Changing a minibinder for a Nocardia phosphopantetheine-binding protein

The target is a phosphopantetheine-binding protein from Nocardia, or possibly one domain of it.

Target sequence: MNEEFVSIIRARLPFLTDEEPLLPDANLTDLGLDSLRTVSLLLDLEDALAISLPDSIVGDPETFSTPQRLWQAVDEVRANS

Starting minibinder: SISLIRLEVIYQILEEYPFLSDVFTDETVEMIKRMPDGDFFFVLIDILRVLRENEEAENLSYEEVKAIIKEILEEAIEAQ

The two are predicted to dock like this:
């Protein structure tokens, strides 16, 4: 995961302190990622990385479960664009 | 509960975008509360995308934005 991606996710996680690392397997819901923050995170990522995630990826509940899952989705879309 | 979570999301949207208050009628809110979770999630994406894009471009009036959001909601409700 690159630093831009991590920075974008951290902005939407109210329960992750500035001194805590964002672990690849962290449970994002436990860190405060609710429905509105998930949509905001999606739109932040699409804008910052100039990508569009397909509905099949966005609609998969595992996509936003951990940073590693979300990065895999982003990386796959970037590789195919 | 799911209904309380969805009401909170709607209220957060209205706090930032008060001009949308007449889009979220009591009838529309009741229909939103009954949507499947996946349908609600995609409706929320569509609404927020329209709002964010218009903030950046400033090319639509409030009435035009309301009309687009009403259409998003009507289509999602009719698909039930």
């Amino acid at each position: 995961m690159n630093e831009e991606f991590v920075s974008i996710i951290r902005a939407r996680l109210p329960f992750l302190t500035d001194e805590e690392p964002l672990l690849p397997d962290a449970n994002l819901t436990d860190l405060g990622l609710d429905s509105l923050r998930t949509v905001s995170l999606l739109l932040d990522l699409e804008d910052a990385l100039a990508i569009s995630l397909p509905d099949s990826i966005v609609g998969d509940p595992e996509t936003f479960s951990t940073p590693q899952r979300l990065w895999q989705a982003v990386d796959e879309v970037r590789a195919n664009s | 509960s799911i209904s309380l979570i969805r009401l909170e999301v709607i209220y957060q949207i209205l706090e930032e975008y008060p001009f949308l208050s007449d889009v979220f009628t009591d009838e529309t809110v009741e229909m939103i509360k009954r949507m499947p979770d996946g349908d609600f999630f995609f409706v929320l994406i569509d609404i927020l995308r329209v709002l964010r894009e218009n903030e950046e471009a400033e090319n639509l009036s409030y009435e035009e934005v309301k009309a687009i959001i009403k259409e998003i909601l009507e289509e999602a409700i009719e698909a039930q």

All structures and outcomes here are unverified predictions from a model, computed rather than measured.

The first candidate makes two changes in the binder's fourth helix, I45L and L48R. This form is predicted to grip the target much less tightly than the starting design, our first incumbent. Originally, Ile45 rests on the target's Val39 and Leu42, and Leu48 on its Leu36 and Val39. The candidate has no reliable pose, though a charged arginine on this greasy patch is a plausible problem.

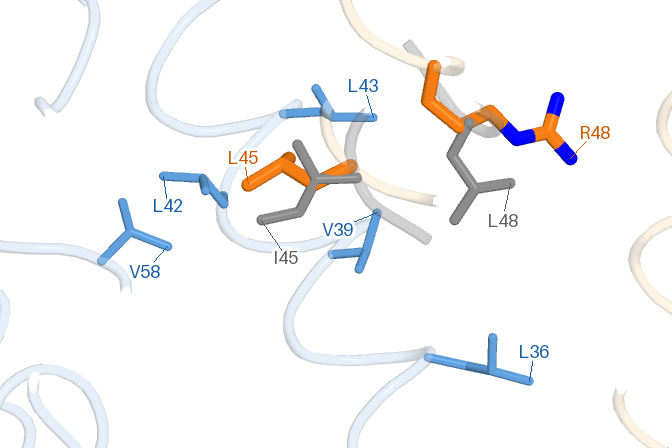
I45L and L48R near the target's Leu36, Val39 and Leu42, with old side chains gray, new ones orange and target residues blue. These views use one predicted model apiece and draw its polar contacts as dashes; the text counts only contacts that most of the models share.

With F41L, F42M and R49F, all in the same helix, the binder appears in the model to bind far less tightly. In the incumbent, Phe41 covers the target's Thr38, Val39 and Val58, Phe42 lies against its Asp55, Val58 and Gly59, and Arg49 touches its Leu43 and forms a salt bridge with its Glu46. The model cannot place the candidate confidently, perhaps because two broad rings are gone at once.

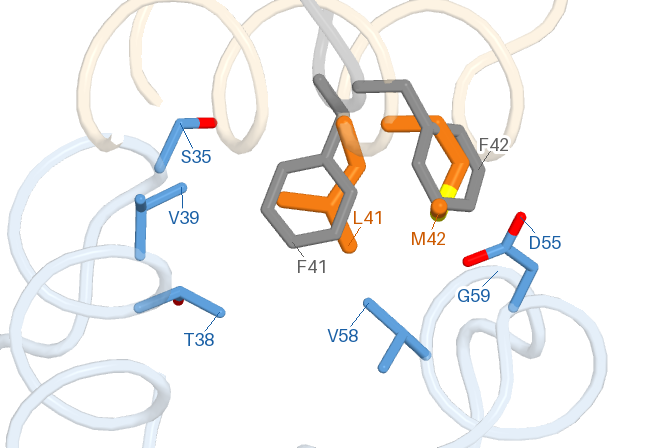
F41L and F42M beside the target's Thr38, Val39, Asp55, Val58 and Gly59.

With R49E alone, the binder is expected to bind about as tightly as the incumbent, which stays. Glu49 gives up the arginine's contacts with the target's Leu43 and Glu46, and the binder adopts a different pose. That salt bridge may be dispensable, but the new pose makes this an imperfect test.

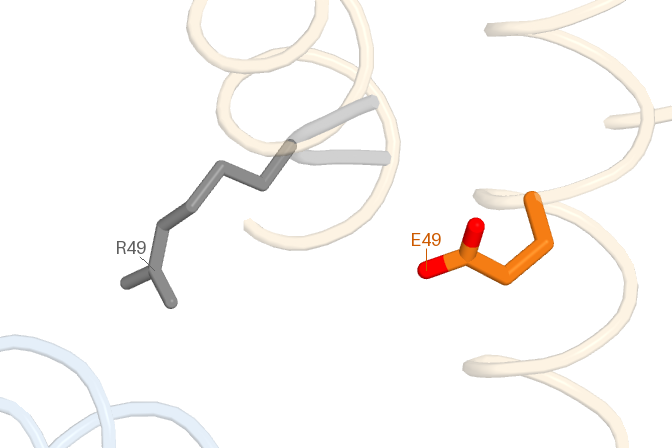
R49E with the old binder laid onto the new pose, and no target residue close enough to draw.

Relative to the incumbent, L48Y with R52W makes a much poorer predicted binder. Arg52, further along the fourth helix, touches the target's Leu43 and forms salt bridges with its Asp44 and Asp47, despite the like charge of its Arg12 nearby. Tryptophan cannot replace those charge pairs, and tyrosine may crowd the spot Leu48 filled. No dependable pose emerges to test either idea.

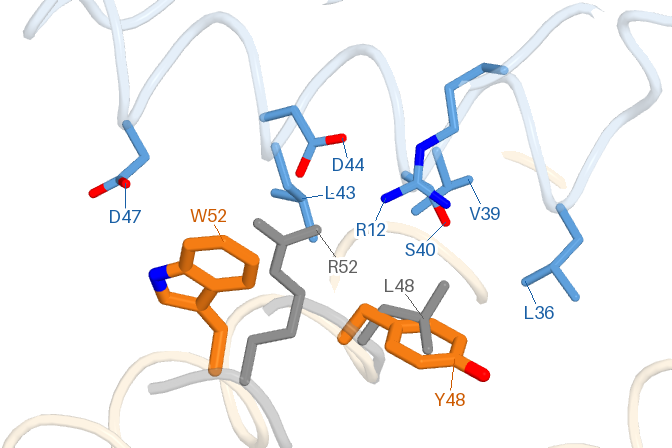
R52W and L48Y near the target's Leu36, Val39, Leu43, Asp44 and Asp47.

After F41H, the binder shows a large predicted loss in affinity. Where phenylalanine sat snugly on the target's Thr38, Val39 and Val58, histidine only grazes the two valines, and the binder's Leu44 loses touch with the target's Ser35. This lone change suggests that a smaller, more polar ring is a poor match for the hydrophobic surface.

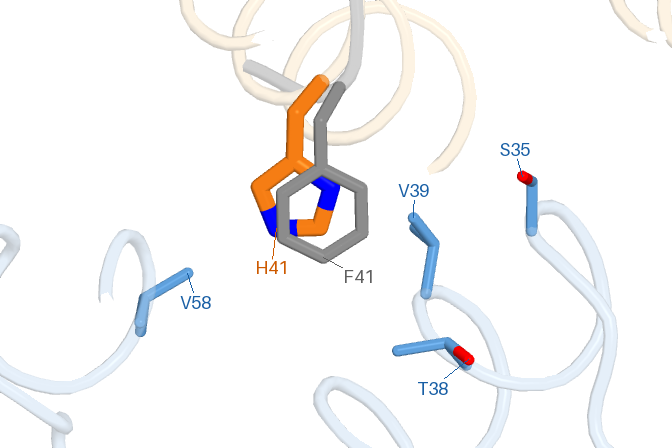
F41H beside the target's Ser35, Thr38, Val39 and Val58.

The Q12E and V29Y form of the binder is predicted to grip the target about as tightly as the incumbent. In the first helix, Glu12 leans on the target's Leu36 just as glutamine did, while position 29, in the third helix, makes no lasting contact either way. The binder's Leu44 slips off the target's Ser35 and Leu36 at no evident cost. Neither change is kept.

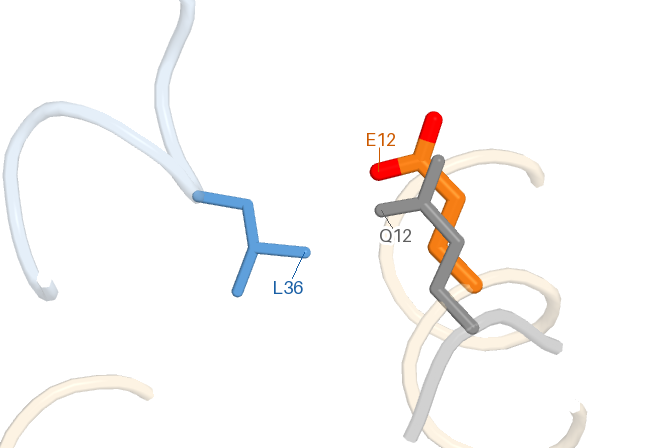
Q12E next to the target's Leu36.

With F40Y, the binder appears in the model to bind more tightly, and this candidate becomes the incumbent. Phe40, in the fourth helix, had no steady contact, whereas tyrosine just reaches the target's Ser35. A hydroxyl is a sensible partner for a serine, but the touch is light and the binder's Leu44 leaves the target's Leu36, so the contacts explain the gain only partly.

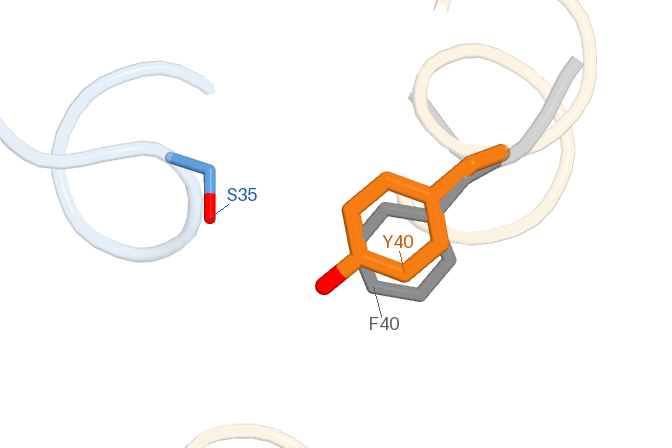
F40Y next to the target's Ser35.

With I5D and L48M added, the binder is expected to bind more tightly, and both are carried forward. Ile5, in the first helix, had no steady partner, but Asp5 hydrogen-bonds to the target's Ser35. Met48 keeps leucine's hold on the target's Leu36 and Val39, and the binder's Leu44 returns to Leu36. The new bond or methionine's flexible fit could be responsible, or both.

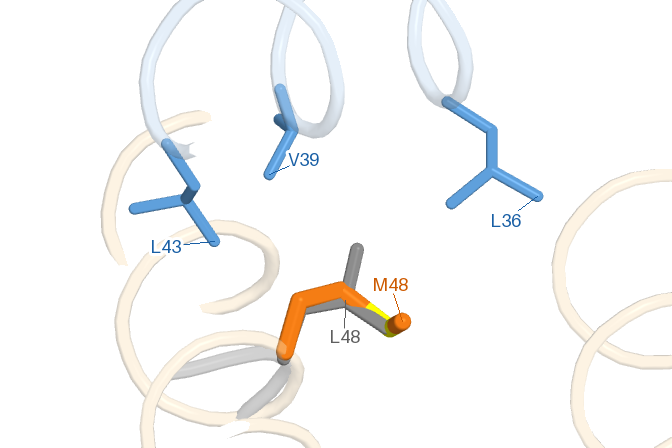
L48M against the target's Leu36, Val39 and Leu43.

Relative to this incumbent, D5Q with F41A makes a far poorer predicted binder. Alanine is too short to reach the target's Thr38, Val39, Val58 and Phe64, all of which Phe41 was touching. Gln5 drops the hydrogen bond to the target's Ser35, and the binder's Tyr40 loses the one it had formed there too. Both hydrophobic and polar anchors go, so the blame cannot be divided.

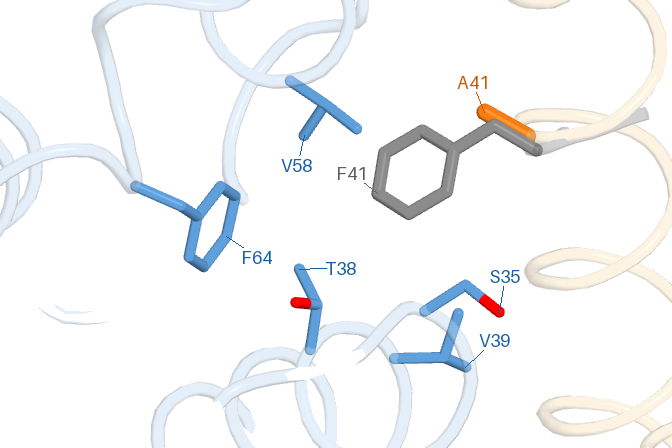
F41A facing the target's Ser35, Thr38, Val39, Val58 and Phe64.

After D5T, F41L and R52S, the binder shows a steep drop in predicted affinity. Thr5 does not bond to the target's Ser35, and Leu41 merely brushes its Val39 and Val58. Ser52 loses everything the long arginine reached, including the target's Asp44, Asp47 and Ser40 backbone. The pose shifts and the binder's Leu4 meets the target's Asp34, evidently too little to compensate.

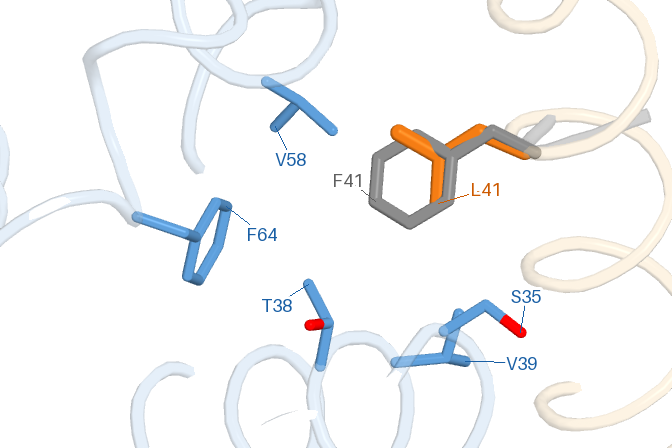
F41L facing the target's Thr38, Val39, Val58 and Phe64.

The L44H and R49I form is predicted to grip the target much less tightly. Leu44, in the fourth helix, normally nestles against the target's Ser35, Leu36 and Val39, while Arg49 pairs with its Glu46. The candidate's placement is uncertain. Since R49E was tolerated earlier, the polar histidine on a mostly greasy spot is the likelier cause, though it is not tested alone.

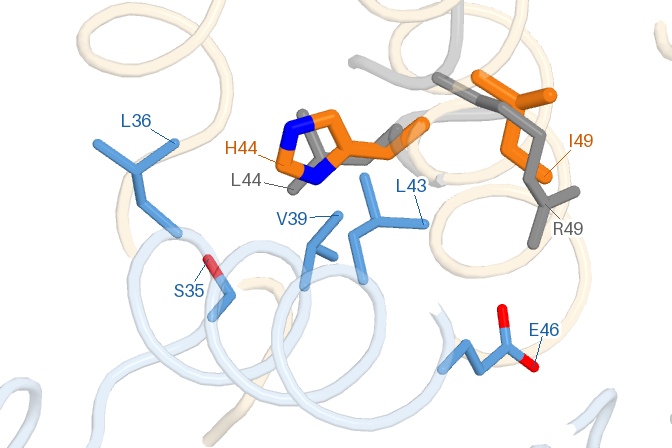
L44H and R49I near the target's Ser35, Leu36, Val39, Leu43 and Glu46.

With V9Y and I45W, the modelled binder appears to bind far less tightly. In the first helix, Tyr9 keeps valine's contact with the target's Leu36 and adds a hydrogen bond to its Asp34. Trp45 spreads beyond the target's Val39 and Leu42 to Leu43, Glu46 and Val58, while the binder's Tyr40 loses its bond to the target's Ser35. The wider contact does not explain the result; the bulky rings may strain a close fit.

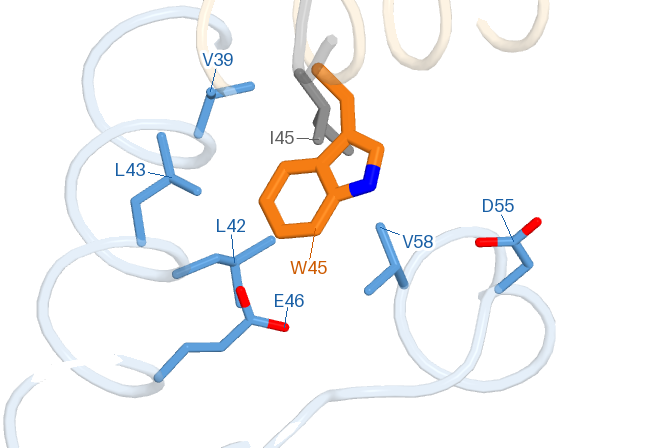
I45W among the target's Val39, Leu42, Leu43, Glu46 and Val58.

With L20A, G38L and E56K, the binder is expected to bind more tightly, and all three join the incumbent. None of the old residues had a steady target contact, and Ala20, in the second helix, still has none. In the fourth helix, Leu38 now rests on the target's Gly59, and Lys56 forms a salt bridge with its Asp47. Swapping an acid for a base suits that acidic patch, although the credit belongs to the set.

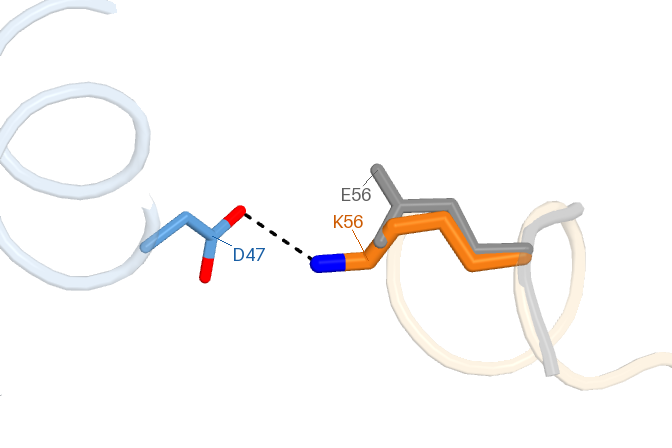
E56K next to the target's Asp47.

Relative to the incumbent, F41I, M48Q and R52E make a much poorer predicted binder, with no trustworthy pose. Chemistry suggests several reasons. Isoleucine lacks the broad ring that covered the target's Thr38, Val39 and Val58, glutamine brings a polar group to its Leu36 and Val39, and glutamate would repel the target's Asp44 and Asp47, which arginine attracted.

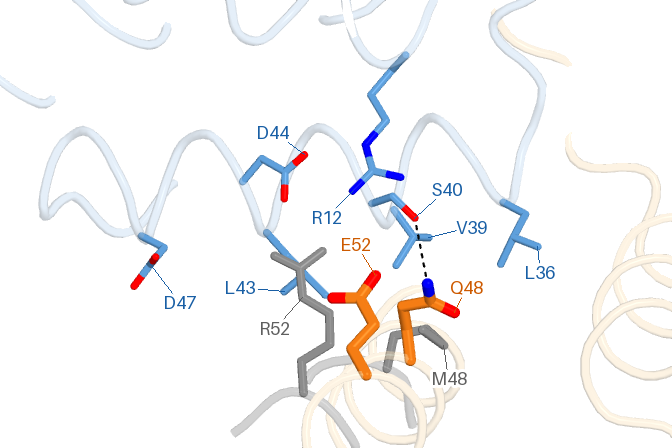
R52E and M48Q near the target's Leu36, Val39, Asp44 and Asp47.

After Y40F, F41Y and R49N, the binder shows a loss in predicted affinity. Tyr41 preserves the ring's contacts with the target's Thr38, Val39 and Val58 and adds a hydrogen bond to the Val58 backbone. However, Phe40 no longer reaches the target's Ser35, and Asn49 gives up its Glu46 and only skims its Leu43. The binder's Val9 and Leu44 also part from the target's Leu36 and Ser35, respectively. Keeping a large ring at 41 may be why this loss is milder than with other replacements there.

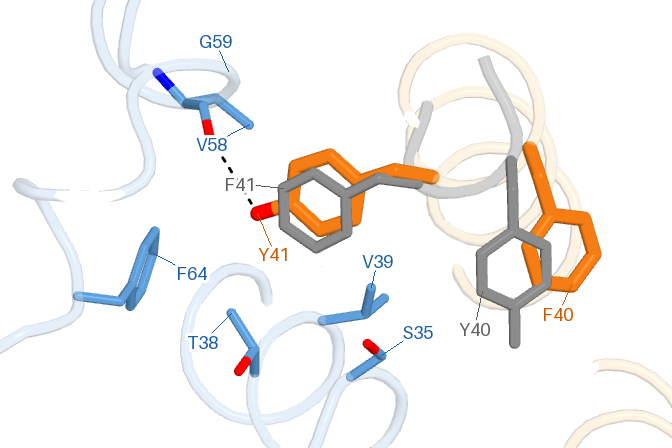
F41Y and Y40F beside the target's Ser35, Thr38, Val39 and Val58.

The V9W, Q12W and F41N form is predicted to grip the target much less tightly. Small, polar Asn41 holds none of phenylalanine's contacts. Trp12 stays on the target's Leu36, but Trp9 reaches its Val39 instead. As the pose shifts, the binder's Ser1 meets the target's Pro61 and its Ile2 meets the target's Thr38 and Val39, while binder residues Leu38 and Leu44 lose contacts. Added bulk in the first helix does not seem to substitute for the missing ring.

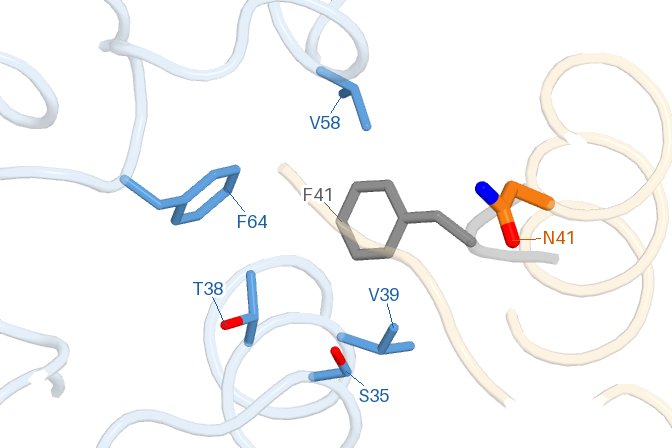
F41N facing the target's Thr38, Val39, Val58 and Phe64.

With V9A and Y11K, both in the first helix, the binder appears in the model to bind more tightly, and both are kept. Valine pressed on the target's Leu36, whereas Ala9 lightly touches its Ser35 and Leu36. Position 11 has no steady contact before or after. The binder's Asp5 now settles against the target's Ser35 and bonds to its backbone, despite nearing the target's Asp34. The smaller alanine may let the helix sit closer, though Lys11 could contribute indirectly.

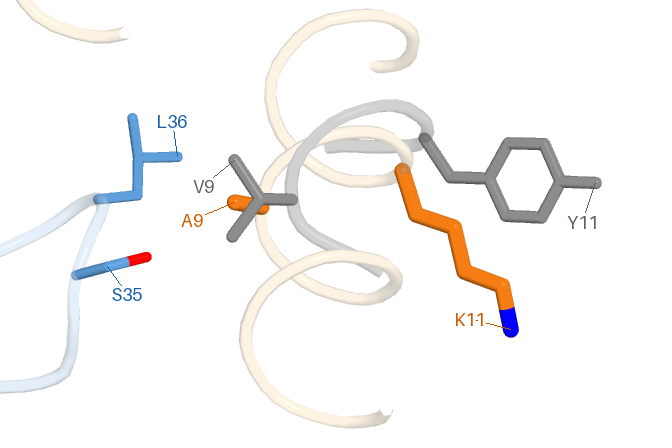
V9A and Y11K near the target's Ser35 and Leu36.

That candidate is the best overall, with a confidently modelled interface and far tighter predicted binding than the start. It carries I5D, V9A, Y11K, L20A, G38L, F40Y, L48M and E56K.

Final sequence: SISLDRLEAIKQILEEYPFASDVFTDETVEMIKRMPDLDYFFVLIDIMRVLRENEKAENLSYEEVKAIIKEILEEAIEAQ

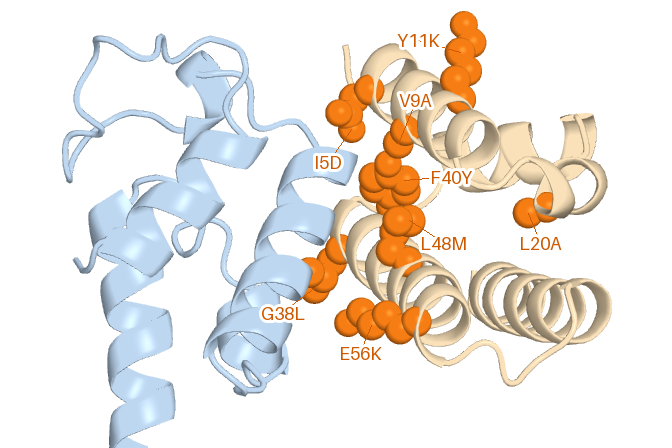
The whole final complex, with the target pale blue, the binder pale orange and side chains that differ from the start as orange spheres.

For this target, the predictions favor a hydrophobic face on the binder's fourth helix. Phe41 has the strongest case, covering the target's Thr38, Val39, Val58 and Phe64. Every candidate replacing it fares worse, though only histidine is tried alone. The binder's Phe42 and Leu38 cover the area around the target's Gly59, while medium-sized nonpolar chains at Leu44, Ile45 and Met48 cover the target's Leu36, Val39 and Leu42. The binder's Gln12 and Ile13 also rest on that Leu36.

At the edges, the predictions favor hydrogen-bonding partners for the target's Ser35, supplied by the binder's Asp5 and Tyr40, with a small residue at position 9. They also favor positive charge facing the target's Asp44 and Asp47, supplied by Arg52 and Lys56. The binder's Arg49 pairs with the target's Glu46 but seems less essential. Mostly on the evidence of combined changes, they argue against smaller or polar residues at binder position 41, polar or charged ones at 44 and 48, bulky rings at 9, 45 and 48, and removing the positive charge at 52.